Client: The surface in question is a helical face of the target, a DUF3077 domain-containing protein from Pseudomonadota. Acidic side chains sit among greasy ones there, and two loops add a tryptophan and a tyrosine. These are the two chains.

Target sequence: MPEHKHTPAPWLLEGRTVYALNADGFNRFCAQVQGAQTTPAELEANARLICAAPDLLQALEDCTALLSCYCKEEHEQCMRDARAAIARATGQA

Starting binder, a minibinder of 68 residues: DELEKITKRFAANLKNLGEKGIIDKELAEKAVEKLDEAVEKYKNDPEKMHKAIAEIIMEFLKEQAEAQ

A model of the two together, with the target as the first chain:
């Protein structure tokens, strides 16, 4: 698989802040999840999902690769949707 | 060899996602166990290994969708 342009995993979570470290241990990026009218529980769930993004993308890429030879006609839309989501996440859409 | 590598990475990632609460942890652990068994059982038969892996993944995705 070609190397993606986004910051590679692992992404880390502290409170509602998603971040990643460069090789020197300093922040490579930092993103704080905020919403004045959103419950703390929802904001925490959003942060967990965002933190998992590179893992989810890798899982989806591997899943579609592993299934590509065994998909039936009834699963073609699902596979198209998966590939479209990968393309959007990687800036290829 | 490449099939085994991708499968092991996928299994490790499923386990991690289950621990993070993104997917159902029990279903993820079940799928991981089956994937590890399939890789070992069919180590000398890549075509059967691939078919077994695909079937395990499809079952997991169906079960995960039903659990939501």
């Amino acid at each position: 698989m070609p190397e993606h342009k986004h910051t590679p995993a692992p992404w880390l979570l502290e409170g509602r802040t998603v971040y990643a470290l460069n090789a020197d241990g300093f922040n490579r990026f930092c993103a704080q999840v905020q919403g004045a009218q959103t419950t703390p529980a929802e904001l925490e769930a959003n942060a967990r999902l965002i933190c998992a993004a590179p893992d989810l993308l890798q899982a989806l890429e591997d899943c579609t690769a592993l299934l590509s030879c065994y998909c039936k006609e009834e699963h073609e839309q699902c596979m198209r949707d998966a590939r479209a989501a990968i393309a959007r996440a990687t800036g290829q859409a | 060899d490449e099939l085994e590598k991708i499968t092991k990475r996928f299994a490790a990632n499923l386990k991690n996602l289950g621990e993070k609460g993104i997917i159902d942890k029990e279903l993820a652990e079940k799928a991981v166990e089956k994937l590890d068994e399939a890789v070992e059982k069919y180590k000398n038969d890549p075509e059967k290994m691939h078919k077994a892996i695909a079937e395990i993944i499809m079952e997991f995705l169906k079960e995960q969708a039903e659990a939501q």

What does the binder set against that face?

Consultant: Two of its helices. On helix 1, binder Phe10 sits among the target's Ala59, Asp62, Cys63 and Leu66, while binder Arg9 and Lys20 form salt bridges with target Asp62 and Asp55. On helix 3, binder Ile53 and Ile57 cover target Leu66 and Leu67, and His50, Lys51 and Ala54 lie against target Tyr70. The structures and the binding outcomes discussed here are all computed; nothing has been measured in a laboratory.

Client: Take the middle of helix 1 first. What does arginine in place of Asn16 do?

Consultant: This mutant is predicted to bind about as well as the working design, which stays unchanged. Asn16 hydrogen-bonds to target Asp55; arginine lies against the same aspartate and forms a salt bridge with it. Meanwhile binder Asn13 loses its own contacts with Asp55. One contact may simply be traded for another, since Lys20 already brings a positive charge to that aspartate.

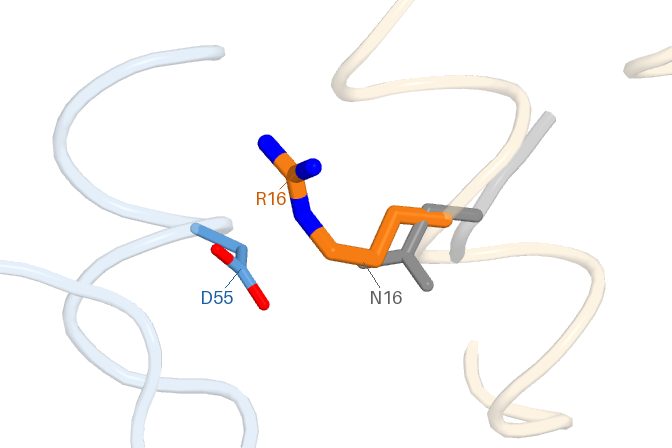
Arginine in place of Asn16, beside the target's Asp55; the old side chain is gray, the new one orange and the target's residue blue. Only one of the repeated predictions is pictured each time, with dashes for its possible hydrogen bonds; only those that persist from model to model count as bonds in the text.

Client: Next, a mutant with two edits: threonine in place of Ile6 on helix 1, and phenylalanine in place of Ile57 on helix 3.

Consultant: It is predicted to bind far more weakly, so neither edit is kept. In the working design, Ile6 rests on target Asp62 and Leu66, and Ile57 on target Leu66 and Leu67. With both changed, the model no longer settles on a reliable arrangement of the two proteins, so there are no new contacts to read. Threonine is smaller and more polar than isoleucine, and phenylalanine is bulkier; either could disturb a greasy patch, but the pair can't be separated.

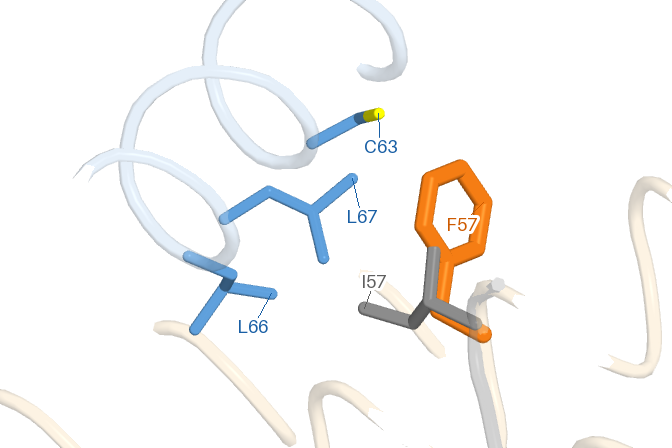
Phenylalanine in place of Ile57, with the target's Cys63, Leu66 and Leu67.

Client: Staying on helix 3, what about tyrosine in place of Lys51 together with phenylalanine in place of Ile53?

Consultant: Far worse predicted binding, and the working design stands. Tyr51 still lies against target Tyr70, as Lys51 does. The visible loss is at position 53, where isoleucine sits firmly on target Leu66 and phenylalanine only grazes it. The larger ring probably doesn't fit that spot as well, though the tyrosine may share the blame.

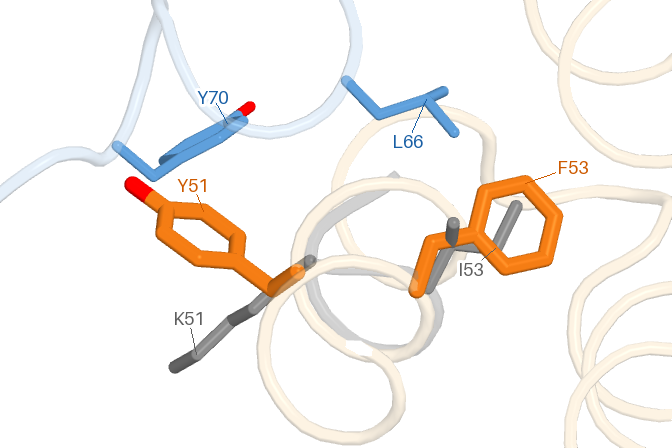
Tyrosine in place of Lys51 and phenylalanine in place of Ile53, with the target's Leu66 and Tyr70.

Client: Back to helix 1, then: arginine in place of Ile6, with serine in place of Asn13.

Consultant: This one is predicted to bind better, and both edits carry forward into the working design. Arg6 keeps Ile6's contacts with target Asp62 and Leu66, adds Met1 and Ala65, and forms a salt bridge with Asp62. Ser13 gives up Asn13's hydrogen bond to the backbone of target Asp55 and rests on target Ala59 instead. A long, positively charged side chain suits a site with both an acid and greasy neighbours, but the gain belongs to the pair until something isolates one edit.

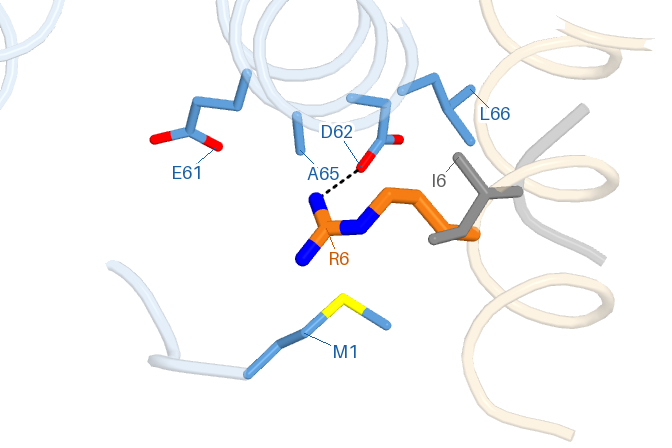
Arginine in place of Ile6, with the target's Met1, Glu61, Asp62, Ala65 and Leu66.

Client: Now arginine in place of Glu2, near the start of helix 1, plus leucine in place of Ile57.

Consultant: The prediction is weaker binding, so both are dropped. Neither Glu2 nor Arg2 has a lasting contact with the target, and Leu57 touches the same Leu66 and Leu67 that Ile57 does. Elsewhere, binder Leu17 loses its contact with target Asp55. That is a small change, and the contacts don't really explain the result.

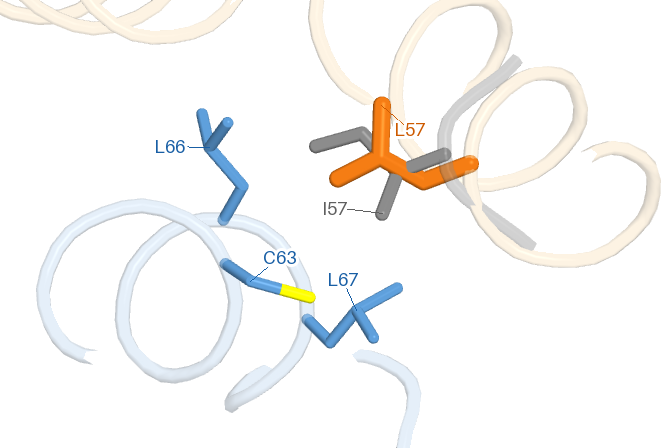
Leucine in place of Ile57, with the target's Cys63, Leu66 and Leu67.

Client: What if helix 3 gets larger aromatic groups: tryptophan in place of Ala54 and tyrosine in place of Ile57?

Consultant: Binding is predicted to be far weaker, and the working design stays as it is. Trp54 actually gains contacts, reaching target Leu67 and His75 as well as the Tyr70 that Ala54 already touches. Tyr57 keeps Leu67 but swaps Leu66 for Cys63. More contact is evidently not enough here; perhaps so much added bulk forces the helix to shift, though which edit costs more is unknown.

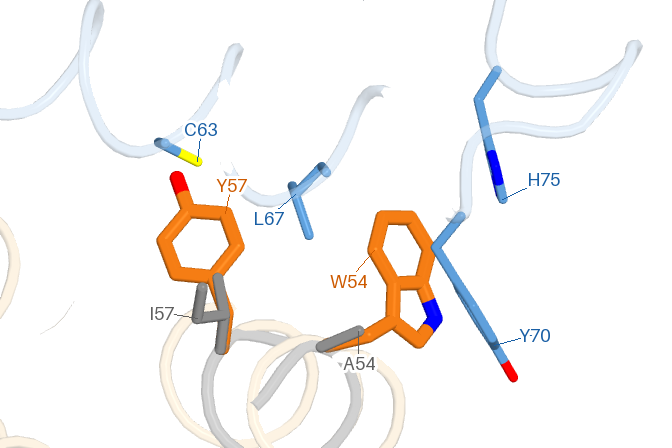
Tryptophan in place of Ala54 and tyrosine in place of Ile57, with the target's Cys63, Leu67, Tyr70 and His75.

Client: And on helix 1, tyrosine in place of Phe10 with glutamate in place of Lys20?

Consultant: Again far worse, by prediction, and neither edit is kept. Tyr10 holds on to target Asp62, Cys63 and Leu66 but loses Ala59. Lys20 has a salt bridge with target Asp55 and hydrogen bonds to the backbone of target Trp11 and Cys51; Glu20 has no lasting contact at all. Putting a negative charge near an aspartate is a likely problem, although the tyrosine could contribute too.

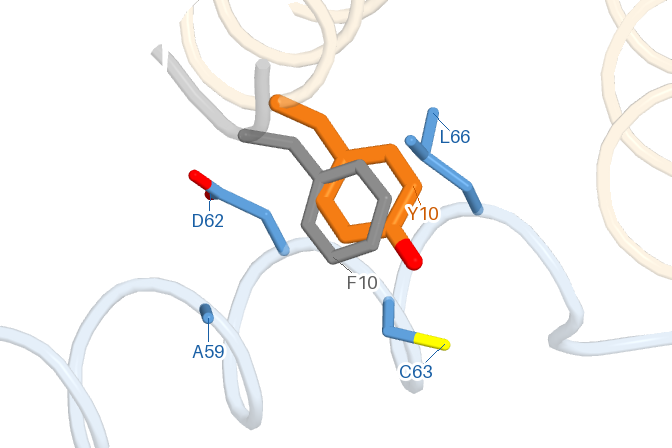
Tyrosine in place of Phe10, with the target's Ala59, Asp62, Cys63 and Leu66.

Client: Consider histidine in place of Glu2 and phenylalanine in place of Leu17.

Consultant: Predicted binding is about the same, so the working design doesn't change. His2, like Glu2, makes no lasting contact. Leu17 rests on target Asp55 and Leu56, whereas Phe17 moves to target Ala59. Lys20 also loses its salt bridge with Asp55, yet no clear penalty follows. Phenylalanine is still greasy, which may be why the position tolerates it.

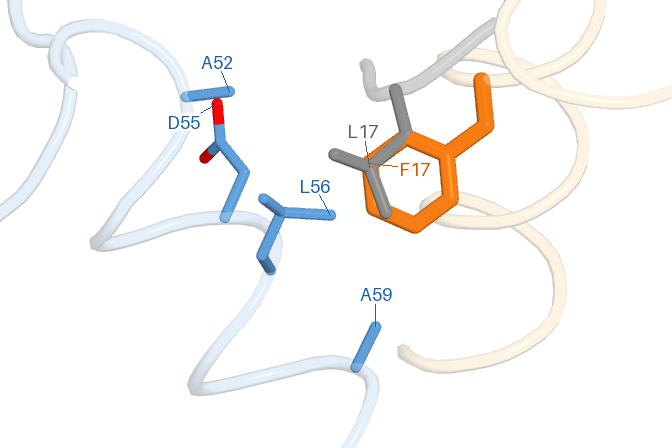
Phenylalanine in place of Leu17, with the target's Ala52, Asp55, Leu56 and Ala59.

Client: The same position again, with histidine in place of Leu17, and tryptophan in place of Lys51.

Consultant: This mutant is predicted to bind far worse, and it is set aside. Leu17's contacts with target Asp55 and Leu56, and Lys51's with target Tyr70, have no dependable replacement, because the model can't place the two proteins together with any certainty. Histidine is more polar than leucine and may suit Leu56 poorly, but tryptophan is an equally possible culprit.

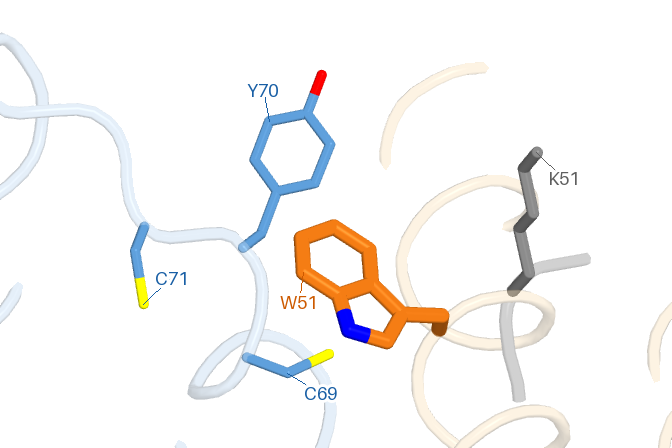
Tryptophan in place of Lys51, with the target's Cys69, Tyr70 and Cys71.

Client: A single edit now: leucine in place of Lys20.

Consultant: It is predicted to bind more tightly, and Leu20 joins the working design. That may surprise, because Lys20's salt bridge with target Asp55 and its hydrogen bonds to the backbone of Trp11 and Cys51 all go. In exchange, Leu20 rests on target Ala52. A greasy side chain probably suits that small, nonpolar neighbour better, and binder Asn16 still attends to Asp55, now lying against it as well as hydrogen-bonding.

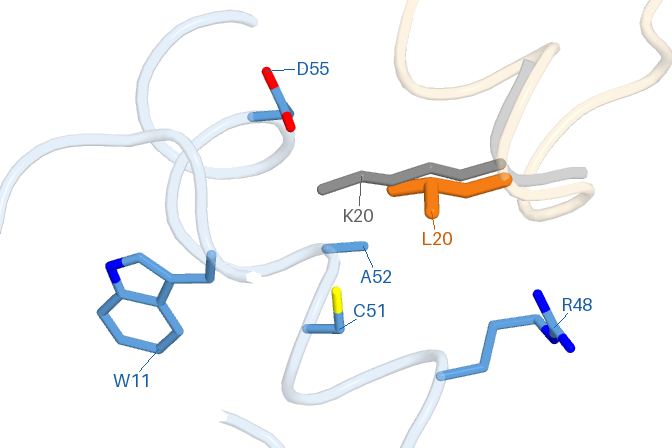
Leucine in place of Lys20, with the target's Trp11, Arg48, Cys51, Ala52 and Asp55.

Client: With Lys20 gone, what happens with arginine in place of Asn16, alongside serine in place of Asp1 at the binder's first residue?

Consultant: The pair is predicted to bind better, and both edits are carried forward. Position 1 has no lasting contact with the target before or after. Arg16 replaces asparagine's hydrogen bond to target Asp55 with a salt bridge, still lies against that residue, and adds a hydrogen bond to the backbone of target Trp11. The same arginine makes no clear difference in the starting design, where Lys20 already pairs with Asp55. Its charge may count for more once that lysine is gone, though Ser1 can't be ruled out as a contributor.

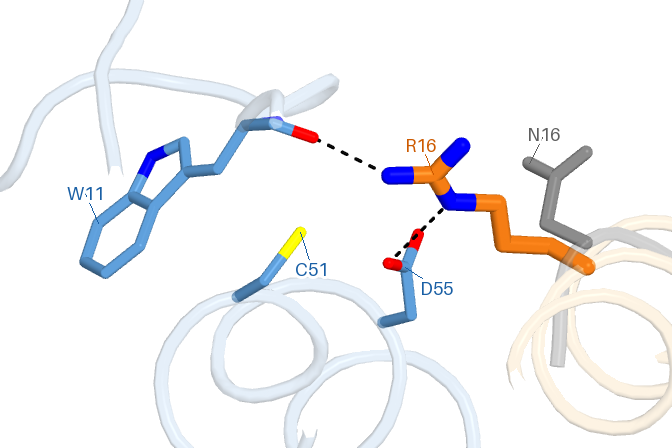
Arginine in place of Asn16, with the target's Trp11, Cys51 and Asp55.

Client: Ala54 has been tried with something very large. What about valine in place of Ala54, alone?

Consultant: Little difference is predicted, so alanine stays. Val54 keeps the contact with target Tyr70 and adds Leu67, while the hydrogen bond from Lys51's backbone to Tyr70 disappears. The gain and the loss may roughly cancel.

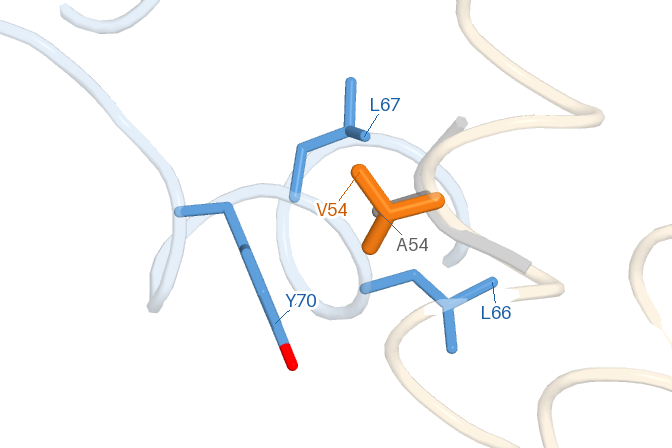
Valine in place of Ala54, with the target's Leu66, Leu67 and Tyr70.

Client: And isoleucine in place of Phe10, also alone?

Consultant: It is predicted to bind more weakly, and Phe10 stays. Ile10 still meets target Asp62 and Cys63 but loses Ala59 and Leu66. Isoleucine is smaller and lacks the aromatic ring, so it probably fills this patch less well. Because this is a single edit, the result can be assigned to position 10.

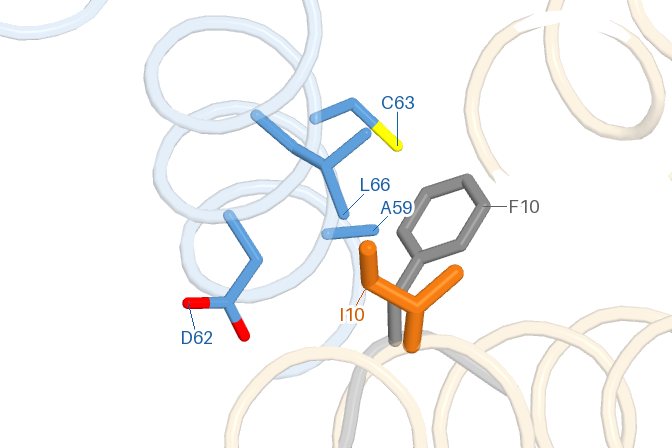
Isoleucine in place of Phe10, with the target's Ala59, Asp62, Cys63 and Leu66.

Client: Does the kind of positive charge matter? Try lysine in place of Arg16, with isoleucine in place of Leu61 on helix 3.

Consultant: The mutant is predicted to bind worse, so both edits are dropped. Lys16 keeps the salt bridge with target Asp55 but loses arginine's hydrogen bond to the backbone of Trp11. At position 61, leucine and isoleucine alike make only marginal contact with target Cys63 and Leu67. The lost hydrogen bond is the clearest candidate, without being proof.

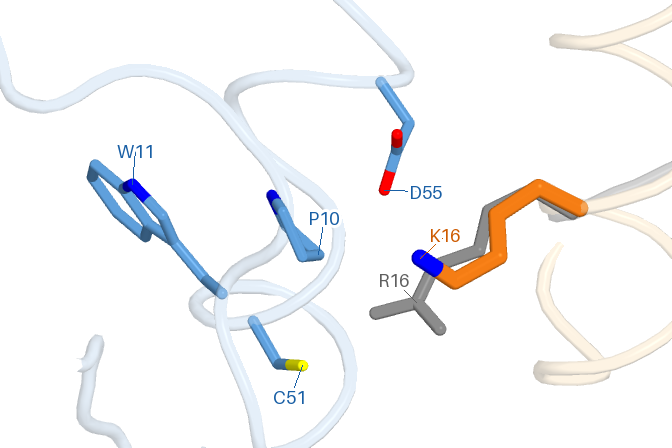
Lysine in place of Arg16, with the target's Pro10, Trp11, Cys51 and Asp55.

Client: Then test the charge at position 6, with valine in place of Arg6.

Consultant: Predicted binding is much the same, and Arg6 remains. Valine loses the salt bridge with target Asp62 and the contact with Ala65, but still rests on Asp62 and Leu66. So the charge at position 6 looks dispensable in this design, perhaps because binder Arg9 also pairs with Asp62. It also leaves open how much of the earlier gain came from Ser13.

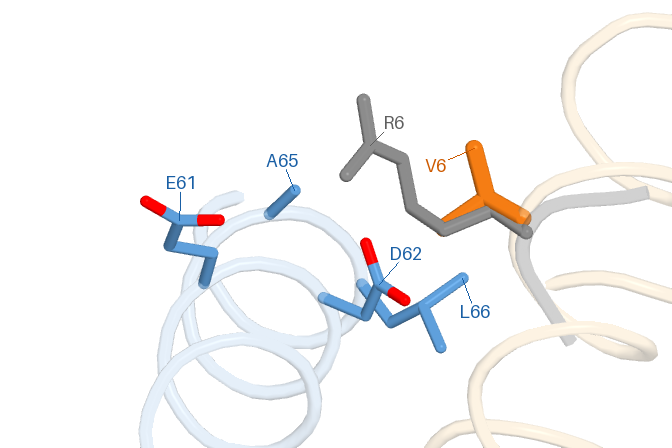
Valine in place of Arg6, with the target's Glu61, Asp62, Ala65 and Leu66.

Client: And valine in place of Arg6 once more, now with isoleucine in place of Leu20?

Consultant: No clear change is predicted here either, and the working design keeps Arg6 and Leu20. Val6 makes the same contacts as before. Ile20 stays on target Ala52 and adds Arg48, while the hydrogen bond from Leu20's backbone to Arg48 is lost. Both side chains at position 20 are greasy and of similar size, which fits the even result.

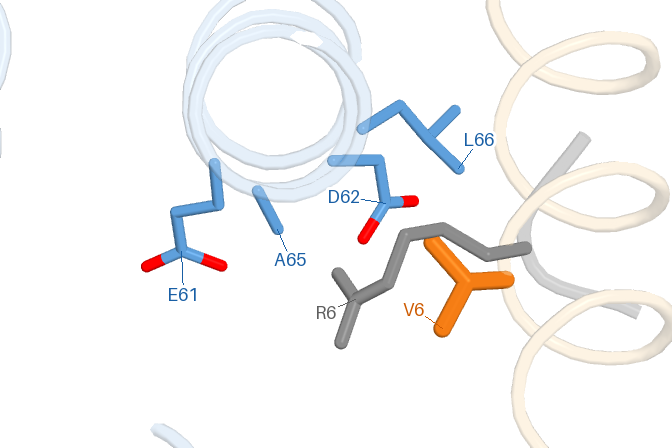
Valine in place of Arg6, with the target's Glu61, Asp62, Ala65 and Leu66.

Client: Where does that leave the best design?

Consultant: It is the starting binder with five edits: Ser1, Arg6, Ser13, Arg16 and Leu20. It is predicted to bind far better than the start, with a confidently modelled interface.

Final binder: SELEKRTKRFAASLKRLGELGIIDKELAEKAVEKLDEAVEKYKNDPEKMHKAIAEIIMEFLKEQAEAQ

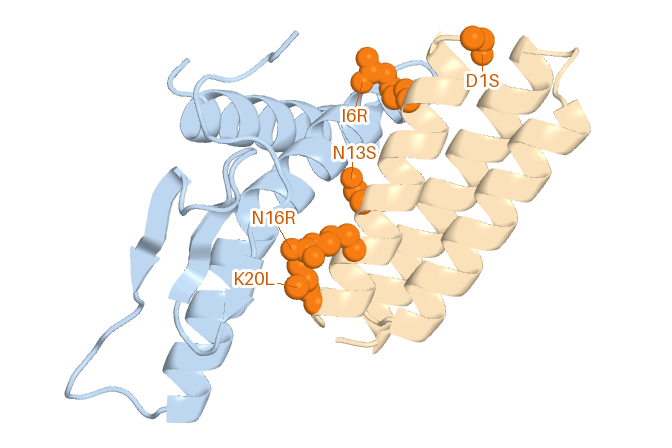
The whole final complex, target in pale blue and binder in pale orange, with the side chains that differ from the start as orange spheres.

Client: What does this target want from a binder?

Consultant: The predictions favor a greasy core with positive charge placed beside the acids. Position 10 wants phenylalanine: isoleucine alone weakens the predicted binding, and tyrosine appears only in a far worse pair. Position 20 favors a greasy side chain against target Ala52, with leucine and isoleucine looking interchangeable; glutamate there, near Asp55, is best avoided. Position 17 also seems to want something greasy, since phenylalanine is tolerated while histidine sits in a failing pair.

For charge, arginine at position 16 is favored once position 20 is leucine, as it reaches both Asp55 and the backbone of Trp11. Lysine looks like a poorer substitute, though it was tested with a second edit. Position 6 accepts arginine or valine, so contact with Leu66 may matter more there than charge. Arg9, which pairs with Asp62, was never varied.

On helix 3, the predictions favor keeping isoleucine at 53 and 57 and something small at 54, where alanine and valine score alike. Every mutant with an aromatic newly placed on this helix is predicted to be far worse, but each carries two edits, so that is a caution, not a rule. The broader lesson is that added contacts or charges don't guarantee a gain: what matters is whether the side chain suits its neighbours, and what the rest of the binder already supplies.